The target was the 3-hydroxy acid dehydrogenase of Salmonella diarizonae. Its site combined a strand running through a largely hydrophobic surface with flanking helices that carried both nonpolar and charged side chains.

Target sequence: MNAGRGLPGSLLQSDQSLWASLFELNCLSAMAQMKSAAQVMVERAKRRAGQPLAQDIIILGSIVGRHLSPVNPIYGATKYAVNSLAEALRREVCEHWVRVTLIEPGTVKSEFQEVAGYDAQAFAAYEQQSGPFVTGDDVANFLMFAVSQPPHVHFNNVVIRPTRQVYP

The starting design was a 77-residue minibinder: MSRRGRRKRRYIVGLARLPGGLVILNISINDAEEIYEIAEEFRENGIEVEVREVEVDEDDLEELEELLKEIMRRVFR

Modelled complex:
Amino acid sequence: MNAGRGLPGSLLQSDQSLWASLFELNCLSAMAQMKSAAQVMVERAKRRAGQPLAQDIIILGSIVGRHLSPVNPIYGATKYAVNSLAEALRREVCEHWVRVTLIEPGTVKSEFQEVAGYDAQAFAAYEQQSGPFVTGDDVANFLMFAVSQPPHVHFNNVVIRPTRQVYP
Amino acid sequence: MSRRGRRKRRYIVGLARLPGGLVILNISINDAEEIYEIAEEFRENGIEVEVREVEVDEDDLEELEELLKEIMRRVFR
Repeated sequence: MNAGRGLPGSLLQSDQSLWASLFELNCLSAMAQMKSAAQVMVERAKRRAGQPLAQDIIILGSIVGRHLSPVNPIYGATKYAVNSLAEALRREVCEHWVRVTLIEPGTVKSEFQEVAGYDAQAFAAYEQQSGPFVTGDDVANFLMFAVSQPPHVHFNNVVIRPTRQVYP
Repeated sequence: MSRRGRRKRRYIVGLARLPGGLVILNISINDAEEIYEIAEEFRENGIEVEVREVEVDEDDLEELEELLKEIMRRVFR
């Protein structure tokens, strides 16, 4: 499951009545939380008189925040917005040793697909074509590595994609 | 180099927000007293936080890894 609500349909076919709630959930709420978390972290960094003790904000985005989503372009637009704001935030807080990392997964295998009885035949064919897919454990392994780096080392944007996935 | 018996405690403050996205916060804390102050500051700012203690030594890598896997499994559920 991606880190937000999708909205299928092209721009011309999309149910416009759902656009405001999609942007509220994927963009405005994320922006508010990013701002609030960063404010707390910057204030704490100032109390430490600029000591190089890293704090991390990890934003879980999607690869469709940098590549068109042909079937979900409105959802993709919300991910582009988050990508832009993550970089804006990074620039505002990095002098305070706050690292803002945007993780952009490709296809991630989820428990919901297996438990809910998702069309196993179609999913297995897709996985045979483009898999094995990234798992949550694979993302966690990267996060472990990233947050354990010395304070001055920052991974800005990281795409984590199944090796065989051509697009996005 | 810190002695093995002098453990730094790392408090991982995770934020899981669905469906609007996920913000994962990692705050390195050397003082256990600070963790309650930090958690309260986040909550006062509307950030749902989960506070976990992990040990920083040979065992900390395993505990931290399992915590991050637990968090990511929840995110991609």

The binder's second strand lay near the target's I58 and L60, its first helix faced the target's A37, V40 and R44, and its second helix covered the target from G136 to M144. Nothing was measured at the bench: all structures and effects on binding were computed.

The first mutant changed the binder's L to V at position 25 and L to E at position 61, and was predicted to be about neutral. On the second strand, the smaller valine still met the target's M41. On the second helix, glutamate touched the target's M144 as leucine had, perhaps through its nonpolar stem. Neither substitution was kept.

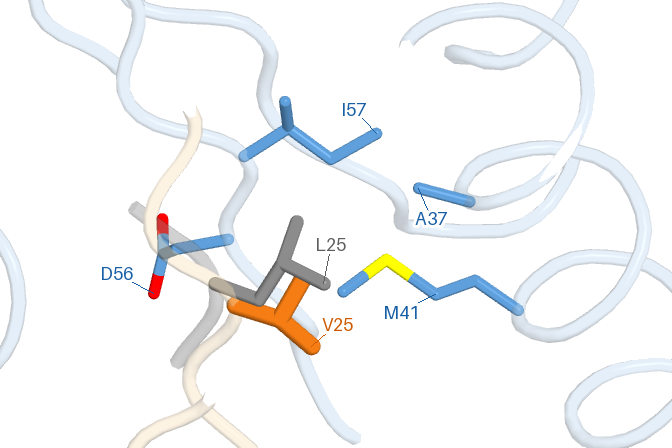
L to V at binder position 25 near the target's M41 and D56, with the old side chain gray, the new one orange and target residues blue. Here and below, any dashes link polar atoms that lie close in one sampled model; the text counts only contacts that most of the models share.

F to Y at position 76, in the second helix, left the modelled interaction about the same and was not adopted. Phenylalanine had nestled among the target's L60, P105, V108, G136 and V139. Tyrosine gave up L60 and P105, but new contacts elsewhere, including the binder's V23 with the target's L60, may have compensated.

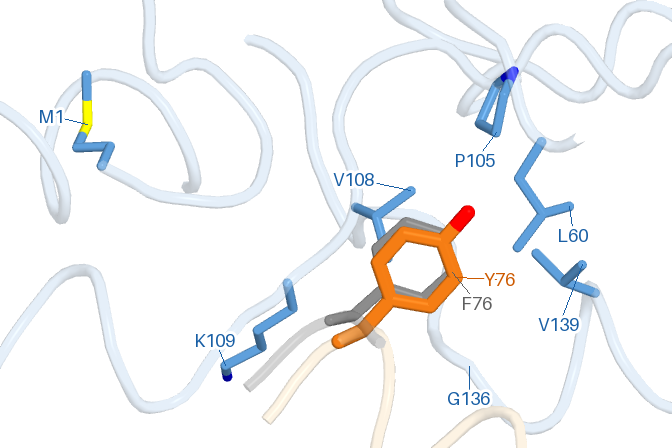
F to Y at binder position 76, among the target's L60, P105, V108, G136 and V139.

L to V at position 25, made alone, was predicted to be neutral. This time valine lost leucine's contact with the target's M41 and only grazed its D56, suggesting that the M41 contact mattered little here. Leucine stayed.

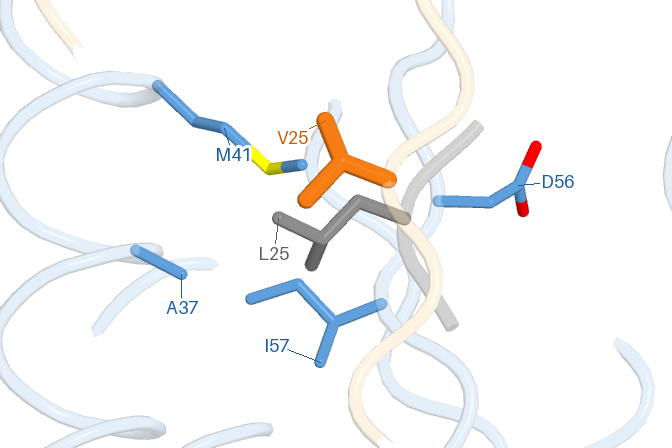
L to V at binder position 25, with the target's A37, M41, D56 and I57.

R to Y at position 17, in the first strand, made little difference in silico. Arginine had only brushed the target's Q33, and tyrosine found no lasting partner, so this side chain probably lay outside the working interface. The starting design remained the best design so far.

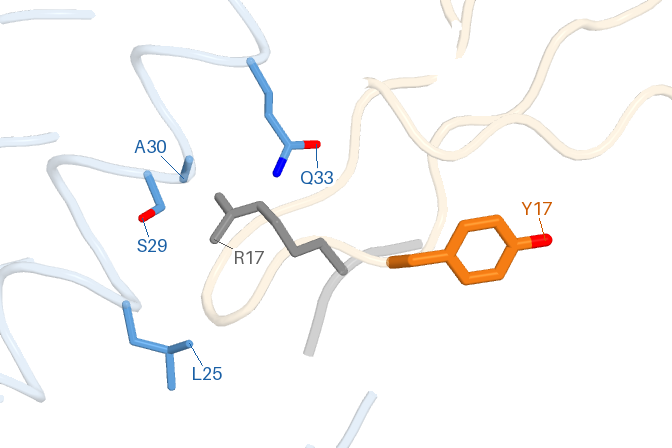
R to Y at binder position 17, near the target's S29, A30 and Q33.

Pairing G to S at position 20 with S to P at position 28 was predicted to strengthen binding. Loop position 20 traded faint contacts around the target's A3 and L25 for equally faint ones with its A30 and L60. On the second strand, S28 had skimmed the target's R48, whereas proline settled against its L53, A54 and Q55. A rigid, nonpolar ring plausibly suited that patch, although neither substitution was tested alone. Both entered the best design so far.

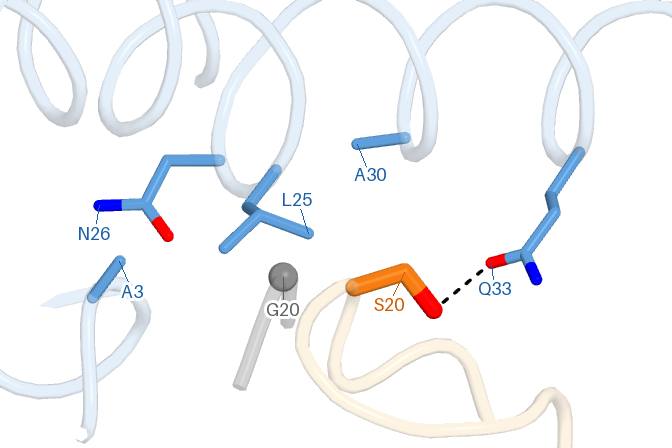
G to S at binder position 20, near the target's A3, L25, N26, A30 and Q33.

With A to S at position 16 and F to A at position 42, the modelled interaction got weaker. Position 16, in the first strand, only brushed the target's Q33 either way. In the first helix, F42 had covered the target's A37 and V40, but alanine scarcely reached V40. The binder's N26 also lost its backbone hydrogen bond to the target's D56. Removing the ring was the likelier cause, and the pair was dropped.

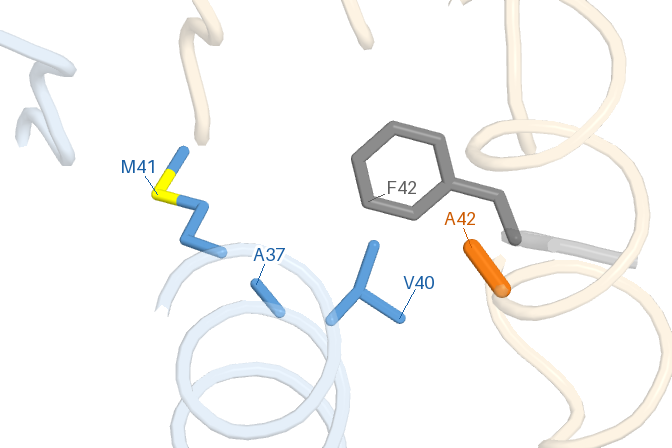
F to A at binder position 42, facing the target's A37, V40 and M41.

A mutant with E to W at position 41 and F to Y at position 42 underperformed in silico. Tryptophan spread over the target's V40, E43, R44 and R47, but could not replace glutamate's salt bridges to those arginines. Tyrosine retained the target's A37 and V40, while the binder's N26 lost its hydrogen bonds to the target's D56. Either substitution could have been responsible, and neither was kept.

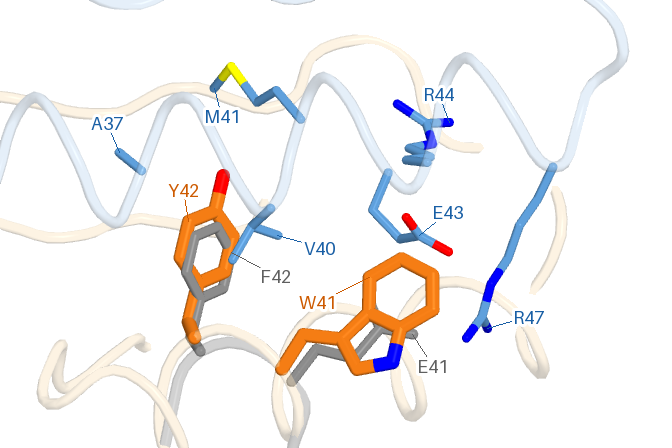
E to W at binder position 41 and F to Y at position 42, with the target's A37, V40, R44 and R47.

I to W at position 38, together with E to F at position 65, was predicted to diminish binding. In the first helix, tryptophan leaned on the target's R44 as isoleucine had. In the second, phenylalanine added the target's A140 and N141 to the existing M144 contact. Yet the binder's N26 again parted from the target's D56, so the bulk may have pushed the strands apart. Both were discarded.

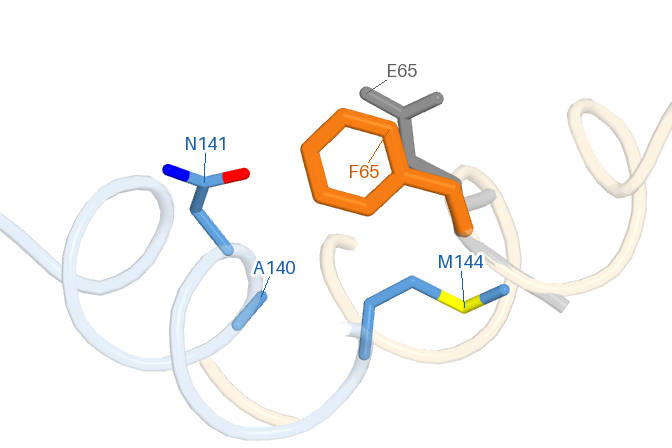
E to F at binder position 65, beside the target's A140, N141 and M144.

Changing I to D at position 24 and N to F at position 26, both in the second strand, was predicted to weaken binding greatly. I24 had lightly touched the target's D56, and aspartate made only glancing contacts, including the target's I58 and L60, poor neighbours for a charge. N26 had hydrogen-bonded to the target's D56, whereas phenylalanine lay against its A37. The whole binder shifted, and its P28 left the target's A54. Charge, bulk or both could have done this, and the mutant was set aside.

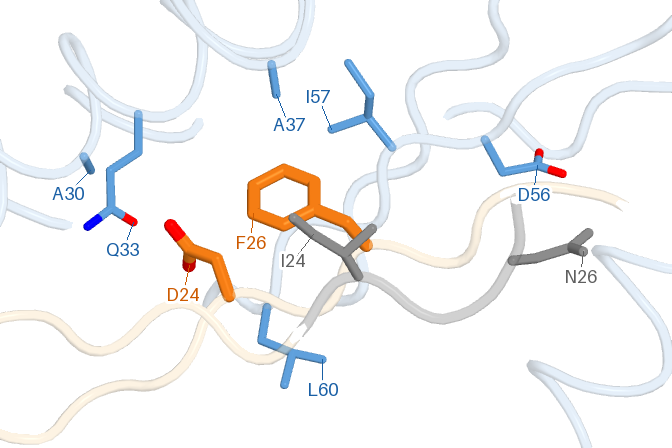
N to F at binder position 26 and I to D at position 24, with the old binder laid onto the new pose near the target's A37, D56 and L60.

V to I at position 23, in the second strand, was predicted to be beneficial. Valine had made only marginal contact with the target's I57 and I58. Isoleucine reached the target's Q33, which the binder's I47 now met as well. The added carbon probably filled space between the strand and the target's helix while keeping the branched shape that strands favor. This became the best design so far.

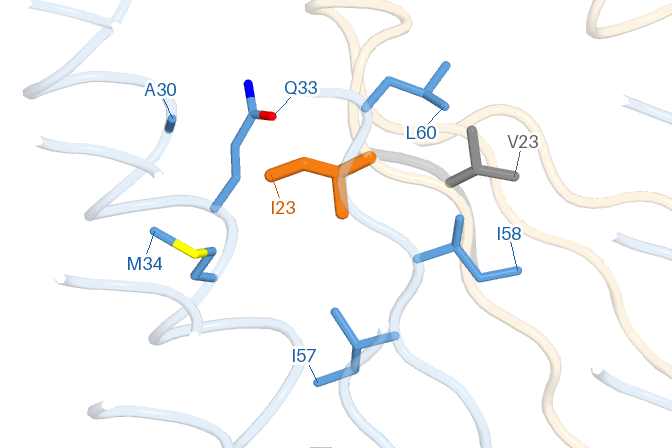
V to I at binder position 23, with the target's Q33, M34, I57 and I58.

F to Y at position 42, on its own, was predicted to be strongly deleterious. Tyrosine held the target's V40 but lost its A37, and the backbone hydrogen bonds from the binder's L22 and I24 to the target's L60 and I58 disappeared. The hydroxyl may have fitted poorly on this nonpolar surface and disturbed the strand pairing. Phenylalanine was retained.

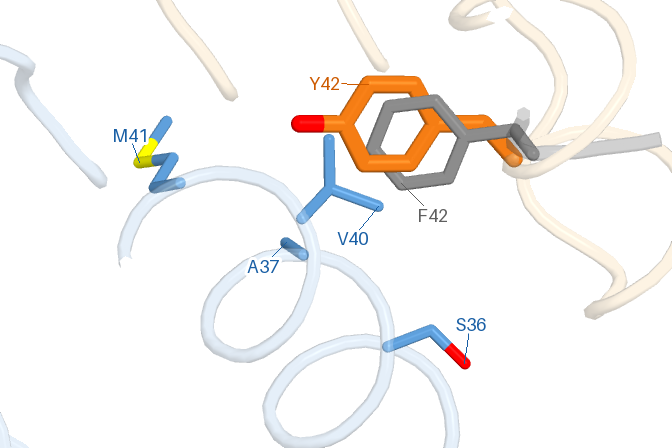
F to Y at binder position 42, facing the target's S36, A37, V40 and M41.

The modelled interaction got stronger with N to V at position 26. Valine gave up asparagine's side-chain hydrogen bond to the target's D56, but preserved the backbone bond and the contact with the target's V147. The binder's S20 also gained a hydrogen bond to the target's K79. A compact, strand-favoring hydrophobic residue apparently suited this spot better than an amide. It joined the best design so far.

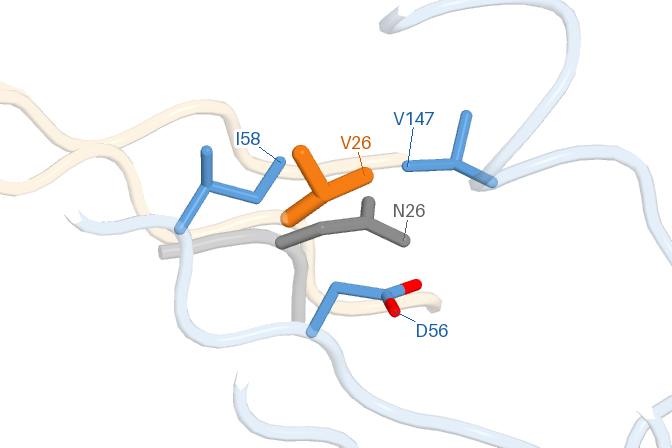
N to V at binder position 26, beside the target's D56, I58 and V147.

Combining I to E at position 29 with F to Y at position 76 was predicted to weaken binding. On the second strand, isoleucine had hardly met the target's R44 and R48, while glutamate formed salt bridges with both. However, the binder's E41 lost its bridge to R44, and the binder's P28 lost its backbone hydrogen bond to R48. Tyrosine let go of the target's L60 and V139. The pair was not carried forward.

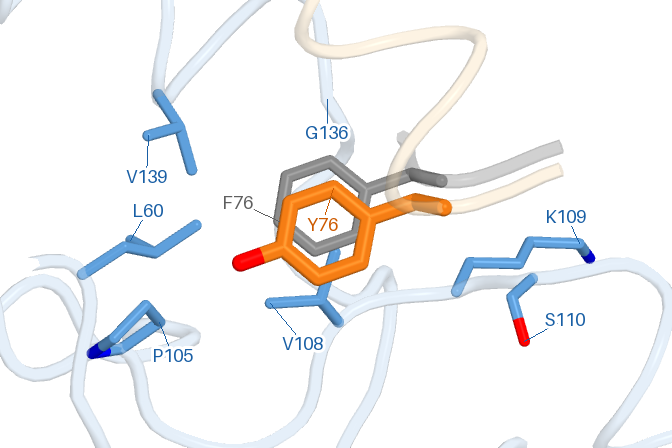
F to Y at binder position 76, with the target's L60, V108, G136 and V139.

I to E at position 29 alone underperformed in silico. Glutamate again bridged to the target's R44 and R48, and the binder's E41 again lost R44. The new charge seemed to compete for an arginine that already had a partner, so isoleucine stayed.

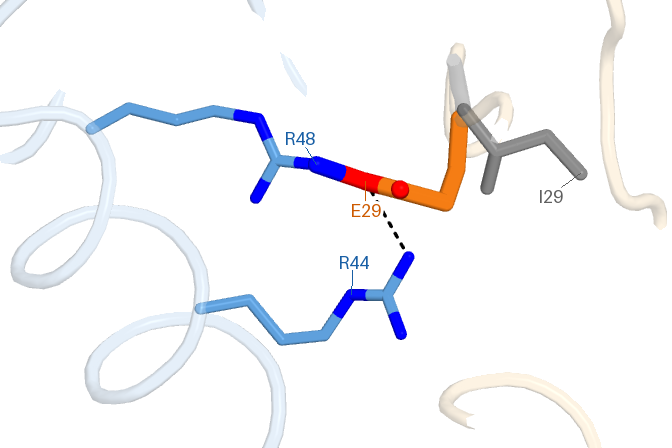
I to E at binder position 29, next to the target's R44 and R48.

F to Y at position 76 alone was predicted to be neutral and was not kept. Tyrosine stayed with the target's V108 and G136, and the contacts did not explain why losing its L60 and V139 cost so little. The result pointed to position 29 as the liability in the preceding double mutant.

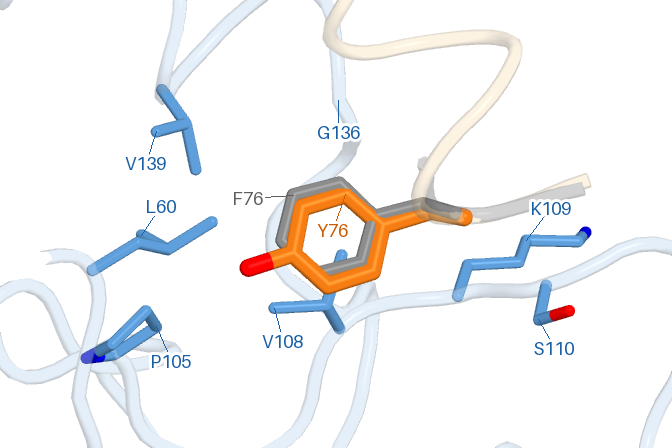
F to Y at binder position 76, surrounded by the target's L60, P105, V108, G136 and V139.

The best design overall carried G to S at position 20, V to I at 23, N to V at 26 and S to P at 28. It far outperformed the starting design in silico, with a confidently predicted interface.

Final sequence: MSRRGRRKRRYIVGLARLPSGLIILVIPINDAEEIYEIAEEFRENGIEVEVREVEVDEDDLEELEELLKEIMRRVFR

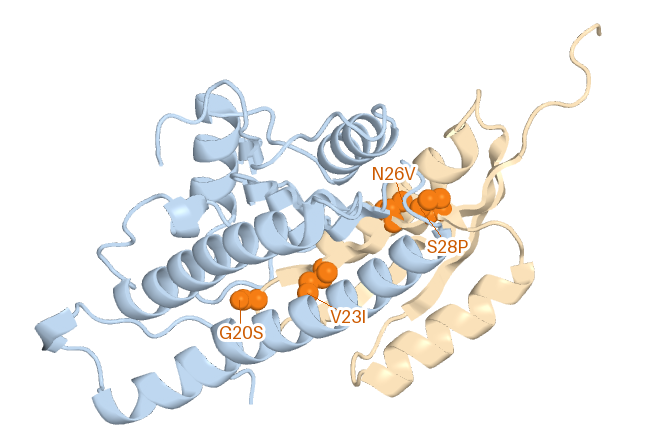
The final complex, with the target pale blue, the binder pale orange and the side chains that differ from the start as orange spheres.

For this target, the predictions favored a binder strand whose positions 22, 24 and 26 paired through the backbone with the target's L60, I58 and D56. Branched hydrophobic residues suited that strand, with isoleucine at 23 and valine at 26, and serine at 20 and proline at 28 were favored as a pair. The first helix did best with phenylalanine at 42 over the target's A37 and V40, and glutamate at 41 facing its R44 and R47. The second helix laid nonpolar L64, L68, M72 and F76 along the target's G136 to M144, with tyrosine tolerated at 76.

The predictions argued against tyrosine at binder position 42 and a competing glutamate at 29. Less certainly, since they were tried only in pairs, they disfavored alanine at 42, aspartate at 24 and large aromatics at 26, 38, 41 or 65. Added contacts tended not to help when the strand pairing or an existing salt bridge was lost in exchange.